How does a small protein hold on to a surface where greasy side chains, hydrogen-bonding amides and charges of both signs lie close together? That was the problem posed by a site on a bacterial tRNA (cytidine(34)-2'-O)-methyltransferase. Covering a nonpolar patch is usually favorable, but any polar group covered along with it loses its water and needs a new partner.

The starting design was a 91-residue minibinder, and each candidate added mutations to the best design so far, called the reference. All structures and binding outcomes here were computed, and none came from an assay.

Target sequence: MIHIILYEPEIPQNTGALIRLSANMGAHLHLIQPYAFDLSEKKVRRAGLDYAELANLKEHASLEACLETIKPNRVFALTTKTERYYTEPVFENGDAFLFGPETRGLPKDVIESVPEDQRLTIPMIPGGRSLNLANAVSVMAYEAWRQLGFDMNL

Starting binder sequence: HDLEAMNFEERYEYAKELLEEYEEKKAFAEDAKENGEILDDETIEEFDELASQLWDLISYFDNMGEFEFAVELARAEEFLDNIADYFKKNR

Backbone model:
Amino acid sequence: MIHIILYEPEIPQNTGALIRLSANMGAHLHLIQPYAFDLSEKKVRRAGLDYAELANLKEHASLEACLETIKPNRVFALTTKTERYYTEPVFENGDAFLFGPETRGLPKDVIESVPEDQRLTIPMIPGGRSLNLANAVSVMAYEAWRQLGFDMNL
Amino acid sequence: HDLEAMNFEERYEYAKELLEEYEEKKAFAEDAKENGEILDDETIEEFDELASQLWDLISYFDNMGEFEFAVELARAEEFLDNIADYFKKNR
């Protein structure tokens, strides 16, 4: 089982898509406040979600509070500021994957709090458009799940 | 408007028109709230309808890599949704 952590997400549709992704793969999803949107019943319905899909979702006042609660095995930061590809580590149960806000990426101090060998990037052809958050998380999360043998232990 | 029939430029111009409408409604709503006004259901529905129109565009621009514009639309949508809820509770 892996953890997906969204740091101060900005676009509710990405969060909505990742709620569904997390339900489909049995991942835990964590949102780190602040963010300007809410997860009201109206927004959940607009995203095409039902309440059962929220079972794996938790909200946290801060990254520190999140990490204290979940006590992950390791934290991997997804950033463009490294050359280590997302496929290189050998992932384990309880690993957490941390993603920054859509327009800003992770703050420098947050990236620096993560060991250098736990900073990962998704490679792209030069000149291509950046992946949106939902796509980036999907690529990372499914590689981790693939390495774990697609374990469906709920 | 039928968003599925619009290309990028048409959607962009439509989104900008909605943002102009948003700015007008924001100014109106903030003034009404400051003065303690009670708004009728039709006026409150206009906030909800504009929020819904903005919502339908956010994913498109985000998928196109226009993240800052998508966030701009998302903030406008969130304001309208919140202010509609405020006036519904203060009828």
């Amino acid at each position: 089982m892996i953890h997906i952590i969204l740091y101060e997400p900005e676009i509710p549709q990405n969060t909505g898509a990742l709620i569904r992704l997390s339900a489909n793969m049995g991942a835990h999803l964590h949102l780190i406040q602040p963010y300007a949107f809410d997860l009201s019943e109206k927004k959940v319905r607009r995203a095409g979600l039902d309440y059962a899909e929220l079972a794996n979702l938790k909200e946290h006042a801060s990254l520190e509070a999140c990490l204290e609660t979940i006590k992950p095995n390791r934290v991997f930061a997804l950033t463009t500021k490294t050359e280590r590809y997302y496929t290189e580590p050998v992932f384990e149960n309880g690993d957490a994957f941390l993603f920054g806000p859509e327009t800003r990426g992770l703050p420098k101090d947050v990236i620096e709090s993560v060991p250098e060998d736990q900073r990962l990037t998704i490679p792209m052809i030069p000149g291509g458009r950046s992946l949106n958050l939902a796509n980036a998380v999907s690529v990372m999360a499914y590689e981790a799940w693939r390495q774990l043998g697609f374990d469906m232990n709920l | 408007h039928d968003l599925e029939a619009m290309n990028f430029e048409e959607r962009y111009e439509y989104a900008k028109e909605l943002l102009e409408e948003y700015e007008e409604k924001k100014a109106f709503a903030e003034d009404a709230k400051e003065n303690g006004e009670i708004l009728d259901d039709e006026t409150i529905e206009e906030f909800d309808e504009l929020a819904s129109q903005l919502w339908d565009l956010i994913s498109y621009f985000d998928n196109m890599g226009e993240f800052e514009f998508a966030v701009e639309l998302a903030r406008a949508e969130e304001f309208l949704d919140n202010i509609a809820d405020y006036f519904k509770k203060n009828r």

The binder met the target with its second and third helices. From helix 2, Trp55 lay against the target's Pro12 and Gln13, while Asp62 hydrogen-bonded to the target's Asn14 and Asn132. From helix 3, Phe67 and Val71 rested on target loops, and Glu77, Glu78 and Asp81 faced a basic patch formed by the target's Lys42, Lys43 and Arg46.

For the first candidate, Ser52Ala+Val71Pro, predicted affinity fell sharply relative to the reference. Val71 had nestled against the target's Glu10, Ile11 and Thr103, whereas Ser52, on helix 2, had only grazed its Arg46. The mutant could not be placed reliably on the target, so there were no new contacts to inspect. Proline lacks the backbone NH that a helix needs, making it the likelier culprit, although neither mutation was tried alone.

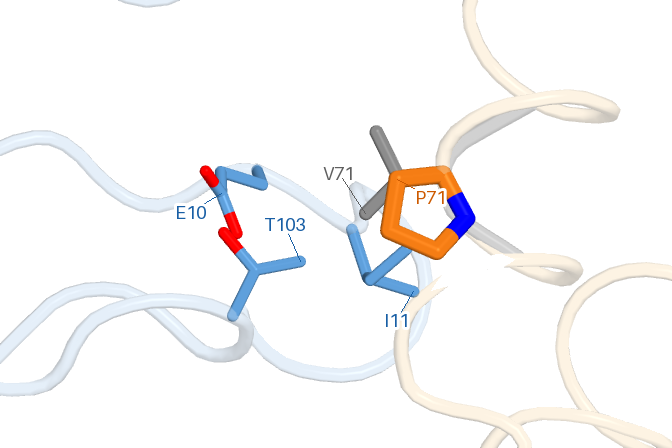
Val71Pro, with the binder's old side chain in gray, its new one in orange, and the target's Glu10, Ile11 and Thr103 in blue. These views use one predicted model apiece and draw its polar contacts as dashes; only those that persist from model to model count as bonds in the text.

Ile58Val+Glu78Ile was expected to leave binding about as it was. On helix 2, valine kept Ile58's contact with the target's Gln13 and also touched Ile11. Glu78 had formed a salt bridge with the target's Lys43 but sat close to its negatively charged Asp38. Isoleucine gave up both the attraction and the repulsion, and lay against the target's Pro12, Ala36 and Phe37. Gains and losses may have cancelled, and the reference stayed.

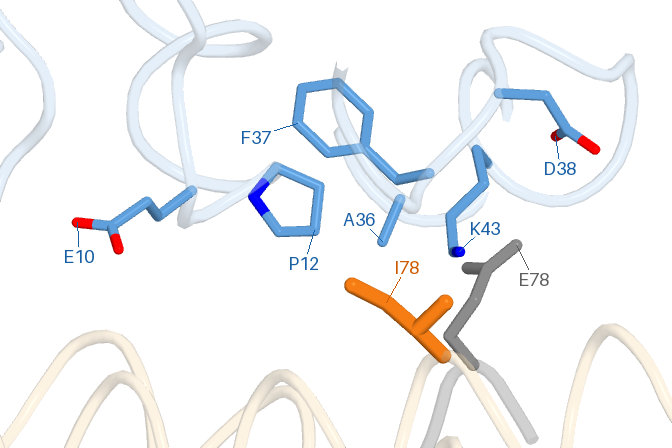
The binder's Glu78Ile among the target's Glu10, Pro12, Ala36, Phe37, Asp38 and Lys43.

Computed affinity following Asp48Gln turned out essentially unchanged. Asp48, on helix 2, had paired with the target's Lys42, and the neutral glutamine found no lasting partner. Meanwhile the binder's Asp81 gained a salt bridge to the target's Lys43. With several acids facing these flexible lysines, one ion pair could perhaps stand in for another. The mutation was not kept.

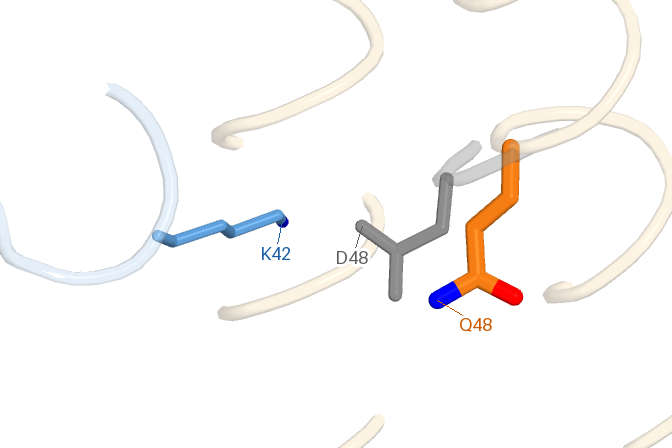
The binder's Asp48Gln beside the target's Lys42.

Between the reference and the Asp62His candidate, the better predicted binder was the reference, by a wide margin. Aspartate had fitted against the target's Ile11 while hydrogen-bonding to Asn14 and Asn132. With histidine, no dependable bound arrangement emerged. The ring may have been too bulky for a spot that accommodated a short polar side chain.

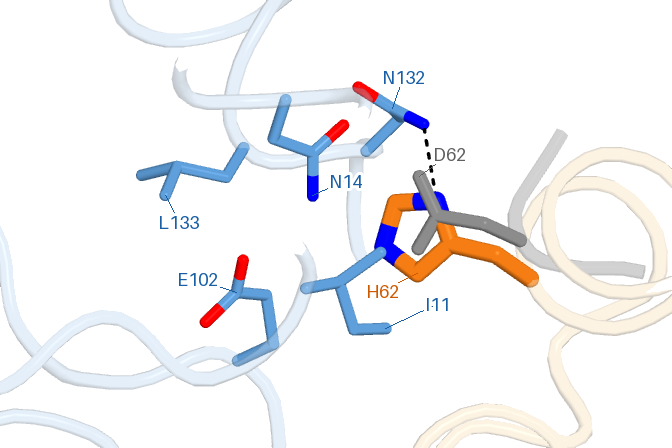
The binder's Asp62His with the target's Ile11, Asn14, Glu102, Asn132 and Leu133.

Introduced into this binder, Ile58Thr+Glu78Tyr was a predicted improvement, and it became the reference. Threonine touched the target's Gln13 as isoleucine had, and the binder's neighboring Ser59 gained a hydrogen bond to that glutamine. Tyr78 lay across the target's Ala36, Phe37 and Asp38, replacing an encounter between like charges with packing. The salt bridge from position 78 to Lys43 went, but the binder's Asp81 gained one with the target's Arg46. A neutral ring with a polar tip plausibly suited this partly greasy, partly acidic loop, though the credit belonged to the pair of mutations.

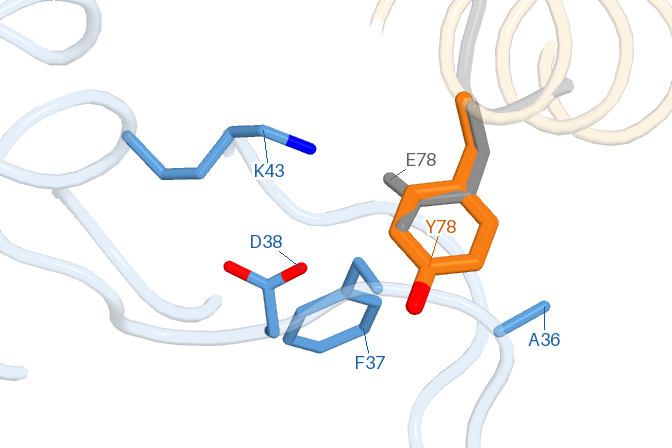
The binder's Glu78Tyr with the target's Ala36, Phe37, Asp38 and Lys43.

Grafting Val71Asp+Tyr78Trp onto the new reference greatly loosened its modelled grip. Aspartate gave up valine's packing on the target's Glu10, Ile11 and Thr103 and put a negative charge next to Glu10. Tryptophan stayed on the target's Ala36 and Phe37 and hydrogen-bonded to the Ala36 backbone, but lost touch with Asp38. Either mutation could have done harm, so the loss could not simply be blamed on charge repulsion.

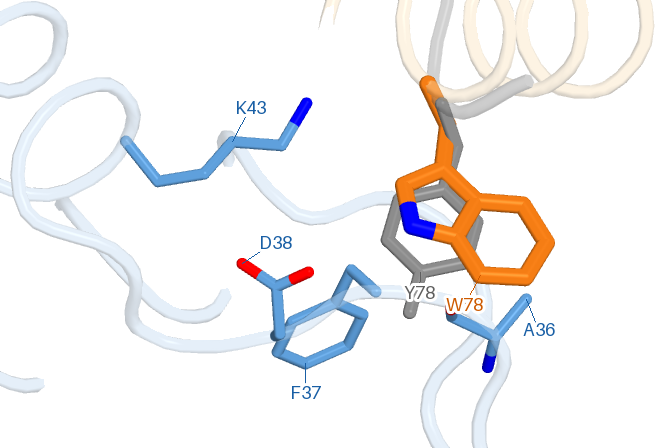
The binder's Tyr78Trp with the target's Ala36, Phe37, Asp38 and Lys43.

With Thr58Gln+Asn82Asp, predicted affinity dropped far below that of the reference. Where threonine had sat against the target's Gln13, the longer glutamine only brushed Ile11, Pro12 and Gln13. On helix 3, Asn82 had hardly reached the target's Asp38, and making it an aspartate set two acids side by side. Poorer packing and new repulsion were both reasonable explanations, and this candidate did not separate them.

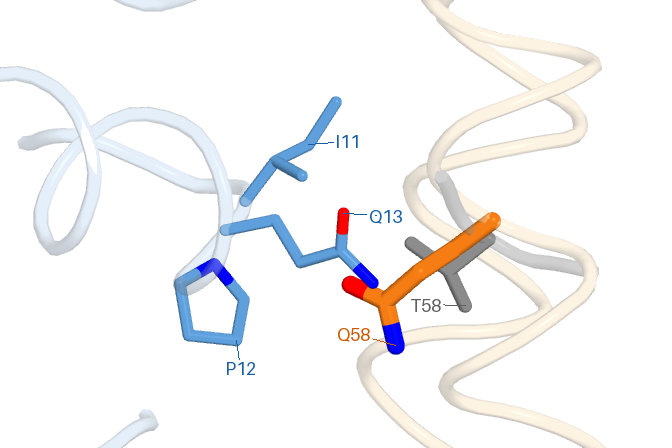
The binder's Thr58Gln near the target's Ile11, Pro12 and Gln13.

Phe67Glu+Tyr78Leu was expected to weaken binding severely. In the reference, Phe67 spread over the target's Glu102, Thr103, Ser130 and Asn132, but glutamate reached only Glu102 and Thr103. Leucine at 78 kept the target's Ala36 and Phe37 and let go of Asp38. The binder's Ser59 also lost its hydrogen bond to Gln13, and Asp62 its packing on Asn132. Removing both aromatic rings probably left too little of the target's loops covered.

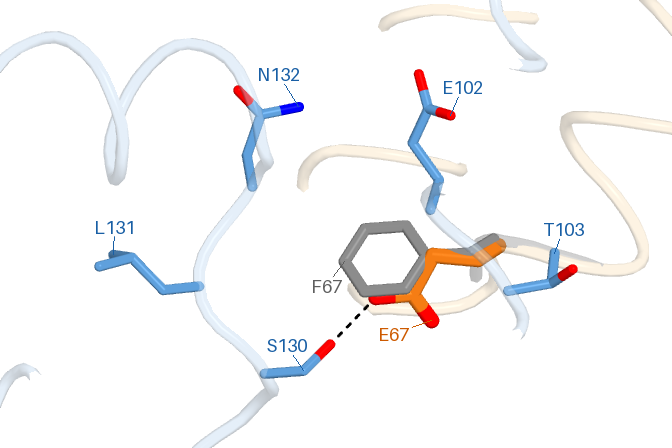
The binder's Phe67Glu with the target's Glu102, Thr103, Ser130, Leu131 and Asn132.

After Trp55Ser+Phe67Lys, computed affinity came out much lower. Trp55 had covered the target's Pro12, Gln13 and Arg46, while serine offered only a hydrogen bond to Gln13. Lysine at 67 touched just the target's Glu102, and the binder's Val71 slipped off Thr103. A positive charge near a glutamate might look attractive, but no salt bridge appeared, and the lost packing at both positions seemed the likely cause.

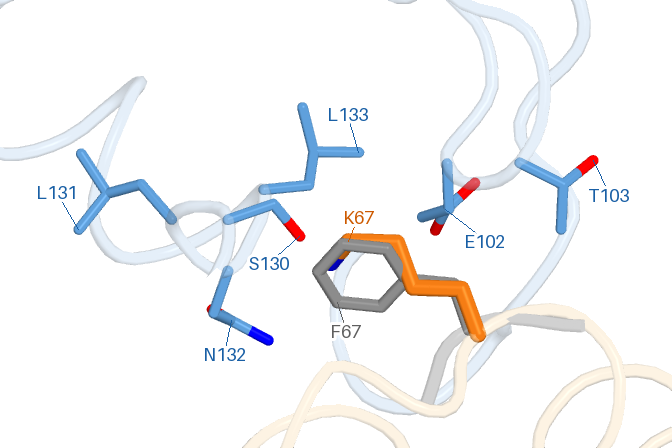
The binder's Phe67Lys with the target's Glu102, Thr103 and Ser130 through Leu133.

Of the reference and the Trp55Tyr+Asp62Leu candidate, the reference was predicted to bind better. Tyrosine preserved the backbone hydrogen bond to the target's Gln13 and still lay on Gln13 and Arg46, but no longer covered Pro12, which the binder's Ala74 now touched. Leucine fitted against the target's Ile11 and Asn14, yet its side chain could make none of aspartate's hydrogen bonds. The binder's Asn63 also lost its hydrogen bond to Asn132. The smaller ring, the unpartnered target amides, or both may have been responsible.

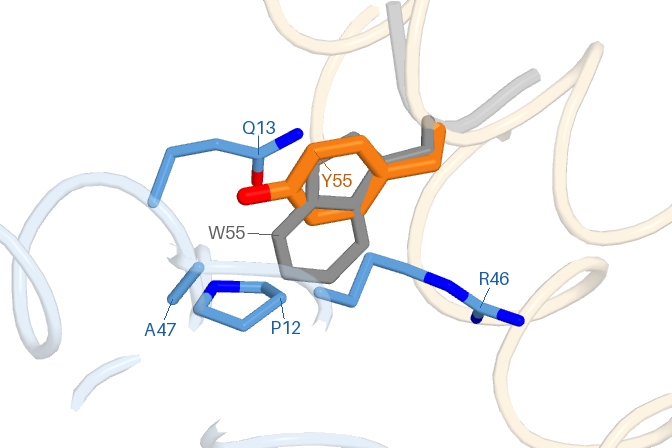
The binder's Trp55Tyr with the target's Pro12, Gln13, Arg46 and Ala47.

Introduced by itself, Tyr78Trp was a major setback for predicted binding. As before, tryptophan gained a hydrogen bond to the backbone of the target's Ala36 and gave up tyrosine's contact with Asp38, while the binder's Ser59 lost its bond to Gln13. The larger ring may have shifted how the binder sat. This mutation was therefore enough to produce a large loss without Val71Asp, whose own effect remained unknown.

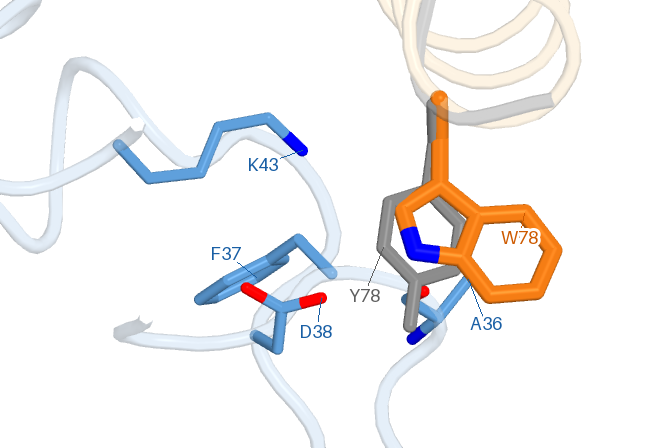
Tyr78Trp on the binder, alongside Ala36, Phe37, Asp38 and Lys43 of the target.

Putting Trp55Ser alone onto the reference loosened its modelled hold. Serine hydrogen-bonded to the target's Gln13, as did the binder's Glu77, while Ser59 stopped doing so. These polar contacts apparently could not replace a broad ring lying over the target's Pro12, Gln13 and Arg46. The loss was smaller than with Trp55Ser+Phe67Lys, suggesting that the lysine had done damage of its own.

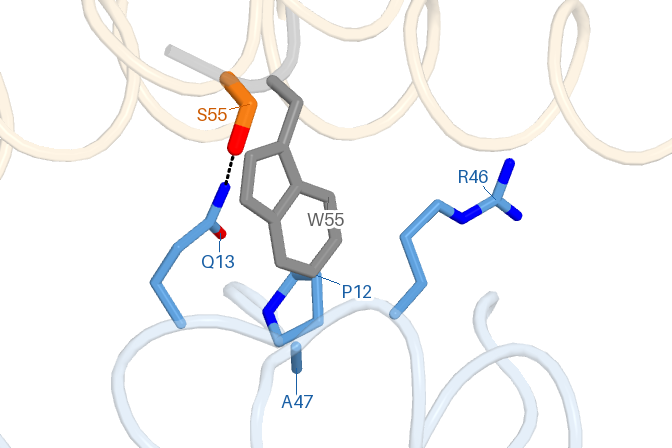
The binder's Trp55Ser with the target's Pro12, Gln13, Arg46 and Ala47.

For the Asp62Tyr candidate, predicted affinity fell steeply. Tyrosine itself was well connected: it touched the target's Ile11, Asn14, Glu102 and Asn132, and hydrogen-bonded to Asn14 and the Leu133 backbone. Its neighbors on the binder fared worse, as Asn63 lost its hydrogen bond to Asn132 and Phe67 came away from Glu102 and Ser130. As with histidine, bulk was the likely problem, with the ring making room for itself at the expense of nearby contacts.

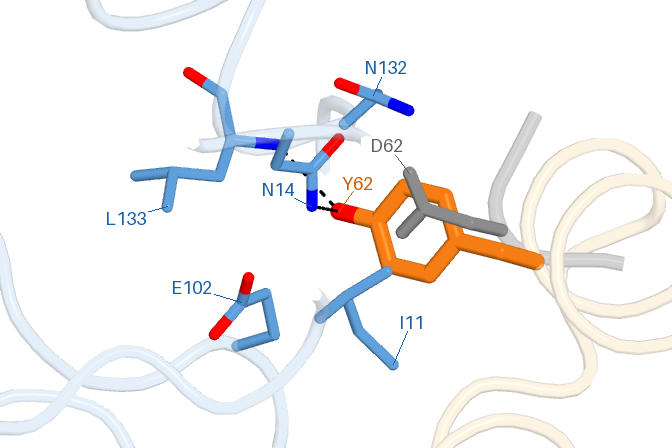
The binder's Asp62Tyr with the target's Ile11, Asn14, Glu102, Asn132 and Leu133.

Asp62Asn was expected to improve binding, and it was carried into the reference. Asparagine is nearly the same size as aspartate but has no charge. It kept the packing on the target's Ile11 and Asn132 and the hydrogen bond to Asn14, though not the one to Asn132, and the binder's Phe67 gained contact with Ile11. A neutral amide is cheaper to pull out of water than a carboxylate and would not repel the target's nearby Glu102. Histidine, leucine and tyrosine had also removed the negative charge, so staying small and polar probably mattered too.

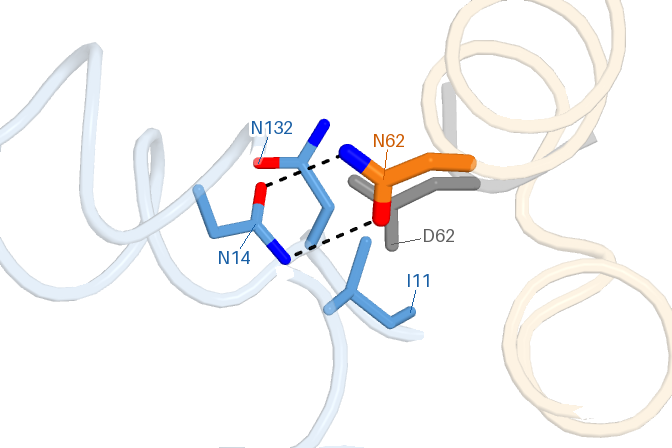
The binder's Asp62Asn with the target's Ile11, Asn14 and Asn132.

Following Ala51Tyr, computed affinity turned out lower than that of the updated reference. Ala51, on helix 2, had scarcely met the target's Arg46, and tyrosine packed against it. However, the binder's Glu77 lost its salt bridges to the target's Lys43 and Arg46 and hydrogen-bonded to Gln13, which Ser59 released. The added ring seemed to disturb a polar network worth more than the new contact.

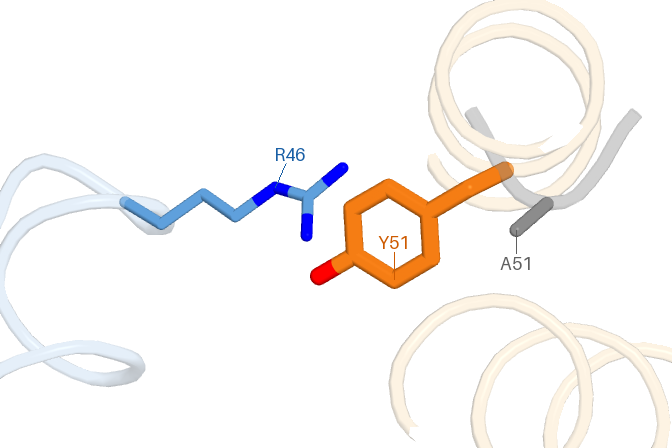
The binder's Ala51Tyr beside the target's Arg46.

The best design overall carried Ile58Thr+Asp62Asn+Glu78Tyr. It was predicted to bind far better than the starting design, and its interface was modelled with confidence.

Final binder sequence: HDLEAMNFEERYEYAKELLEEYEEKKAFAEDAKENGEILDDETIEEFDELASQLWDLTSYFNNMGEFEFAVELARAEYFLDNIADYFKKNR

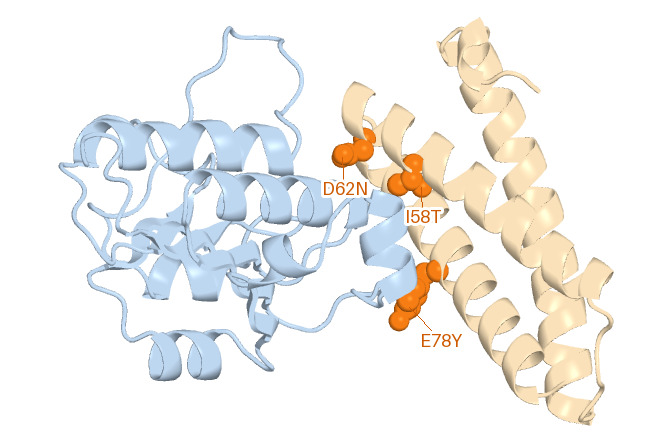
The whole final complex, with the target in pale blue, the binder in pale orange and the side chains that differ from the start as orange spheres.

Against this target, the predictions favored a binder with three aromatic anchors: Trp55 over the target's Pro12, Gln13 and Arg46, Phe67 across its Ile11, Glu102 and Ser130 to Asn132, and Tyr78 along its Ala36 to Asp38. Between them, they favored small, neutral, polar side chains, with Asn62 bonding to the target's Asn14, and Thr58 and Ser59 meeting its Gln13. The binder's Val71 supplied compact packing on the target's Glu10 and Ile11, although it and position 58 were only ever changed alongside other mutations. Binder acids such as Glu77 and Asp81 complemented the target's Lys42, Lys43 and Arg46, while the salt bridge from Asp48 appeared dispensable.

The predictions argued most directly against a ring at binder position 62, tryptophan at 78, serine at 55 and tyrosine at 51. Paired mutations also cautioned against a charge at 67, proline within helix 3, and acids facing the target's Glu10 or Asp38. In general, they favored side chains that fitted their own spot while leaving their neighbors' contacts intact.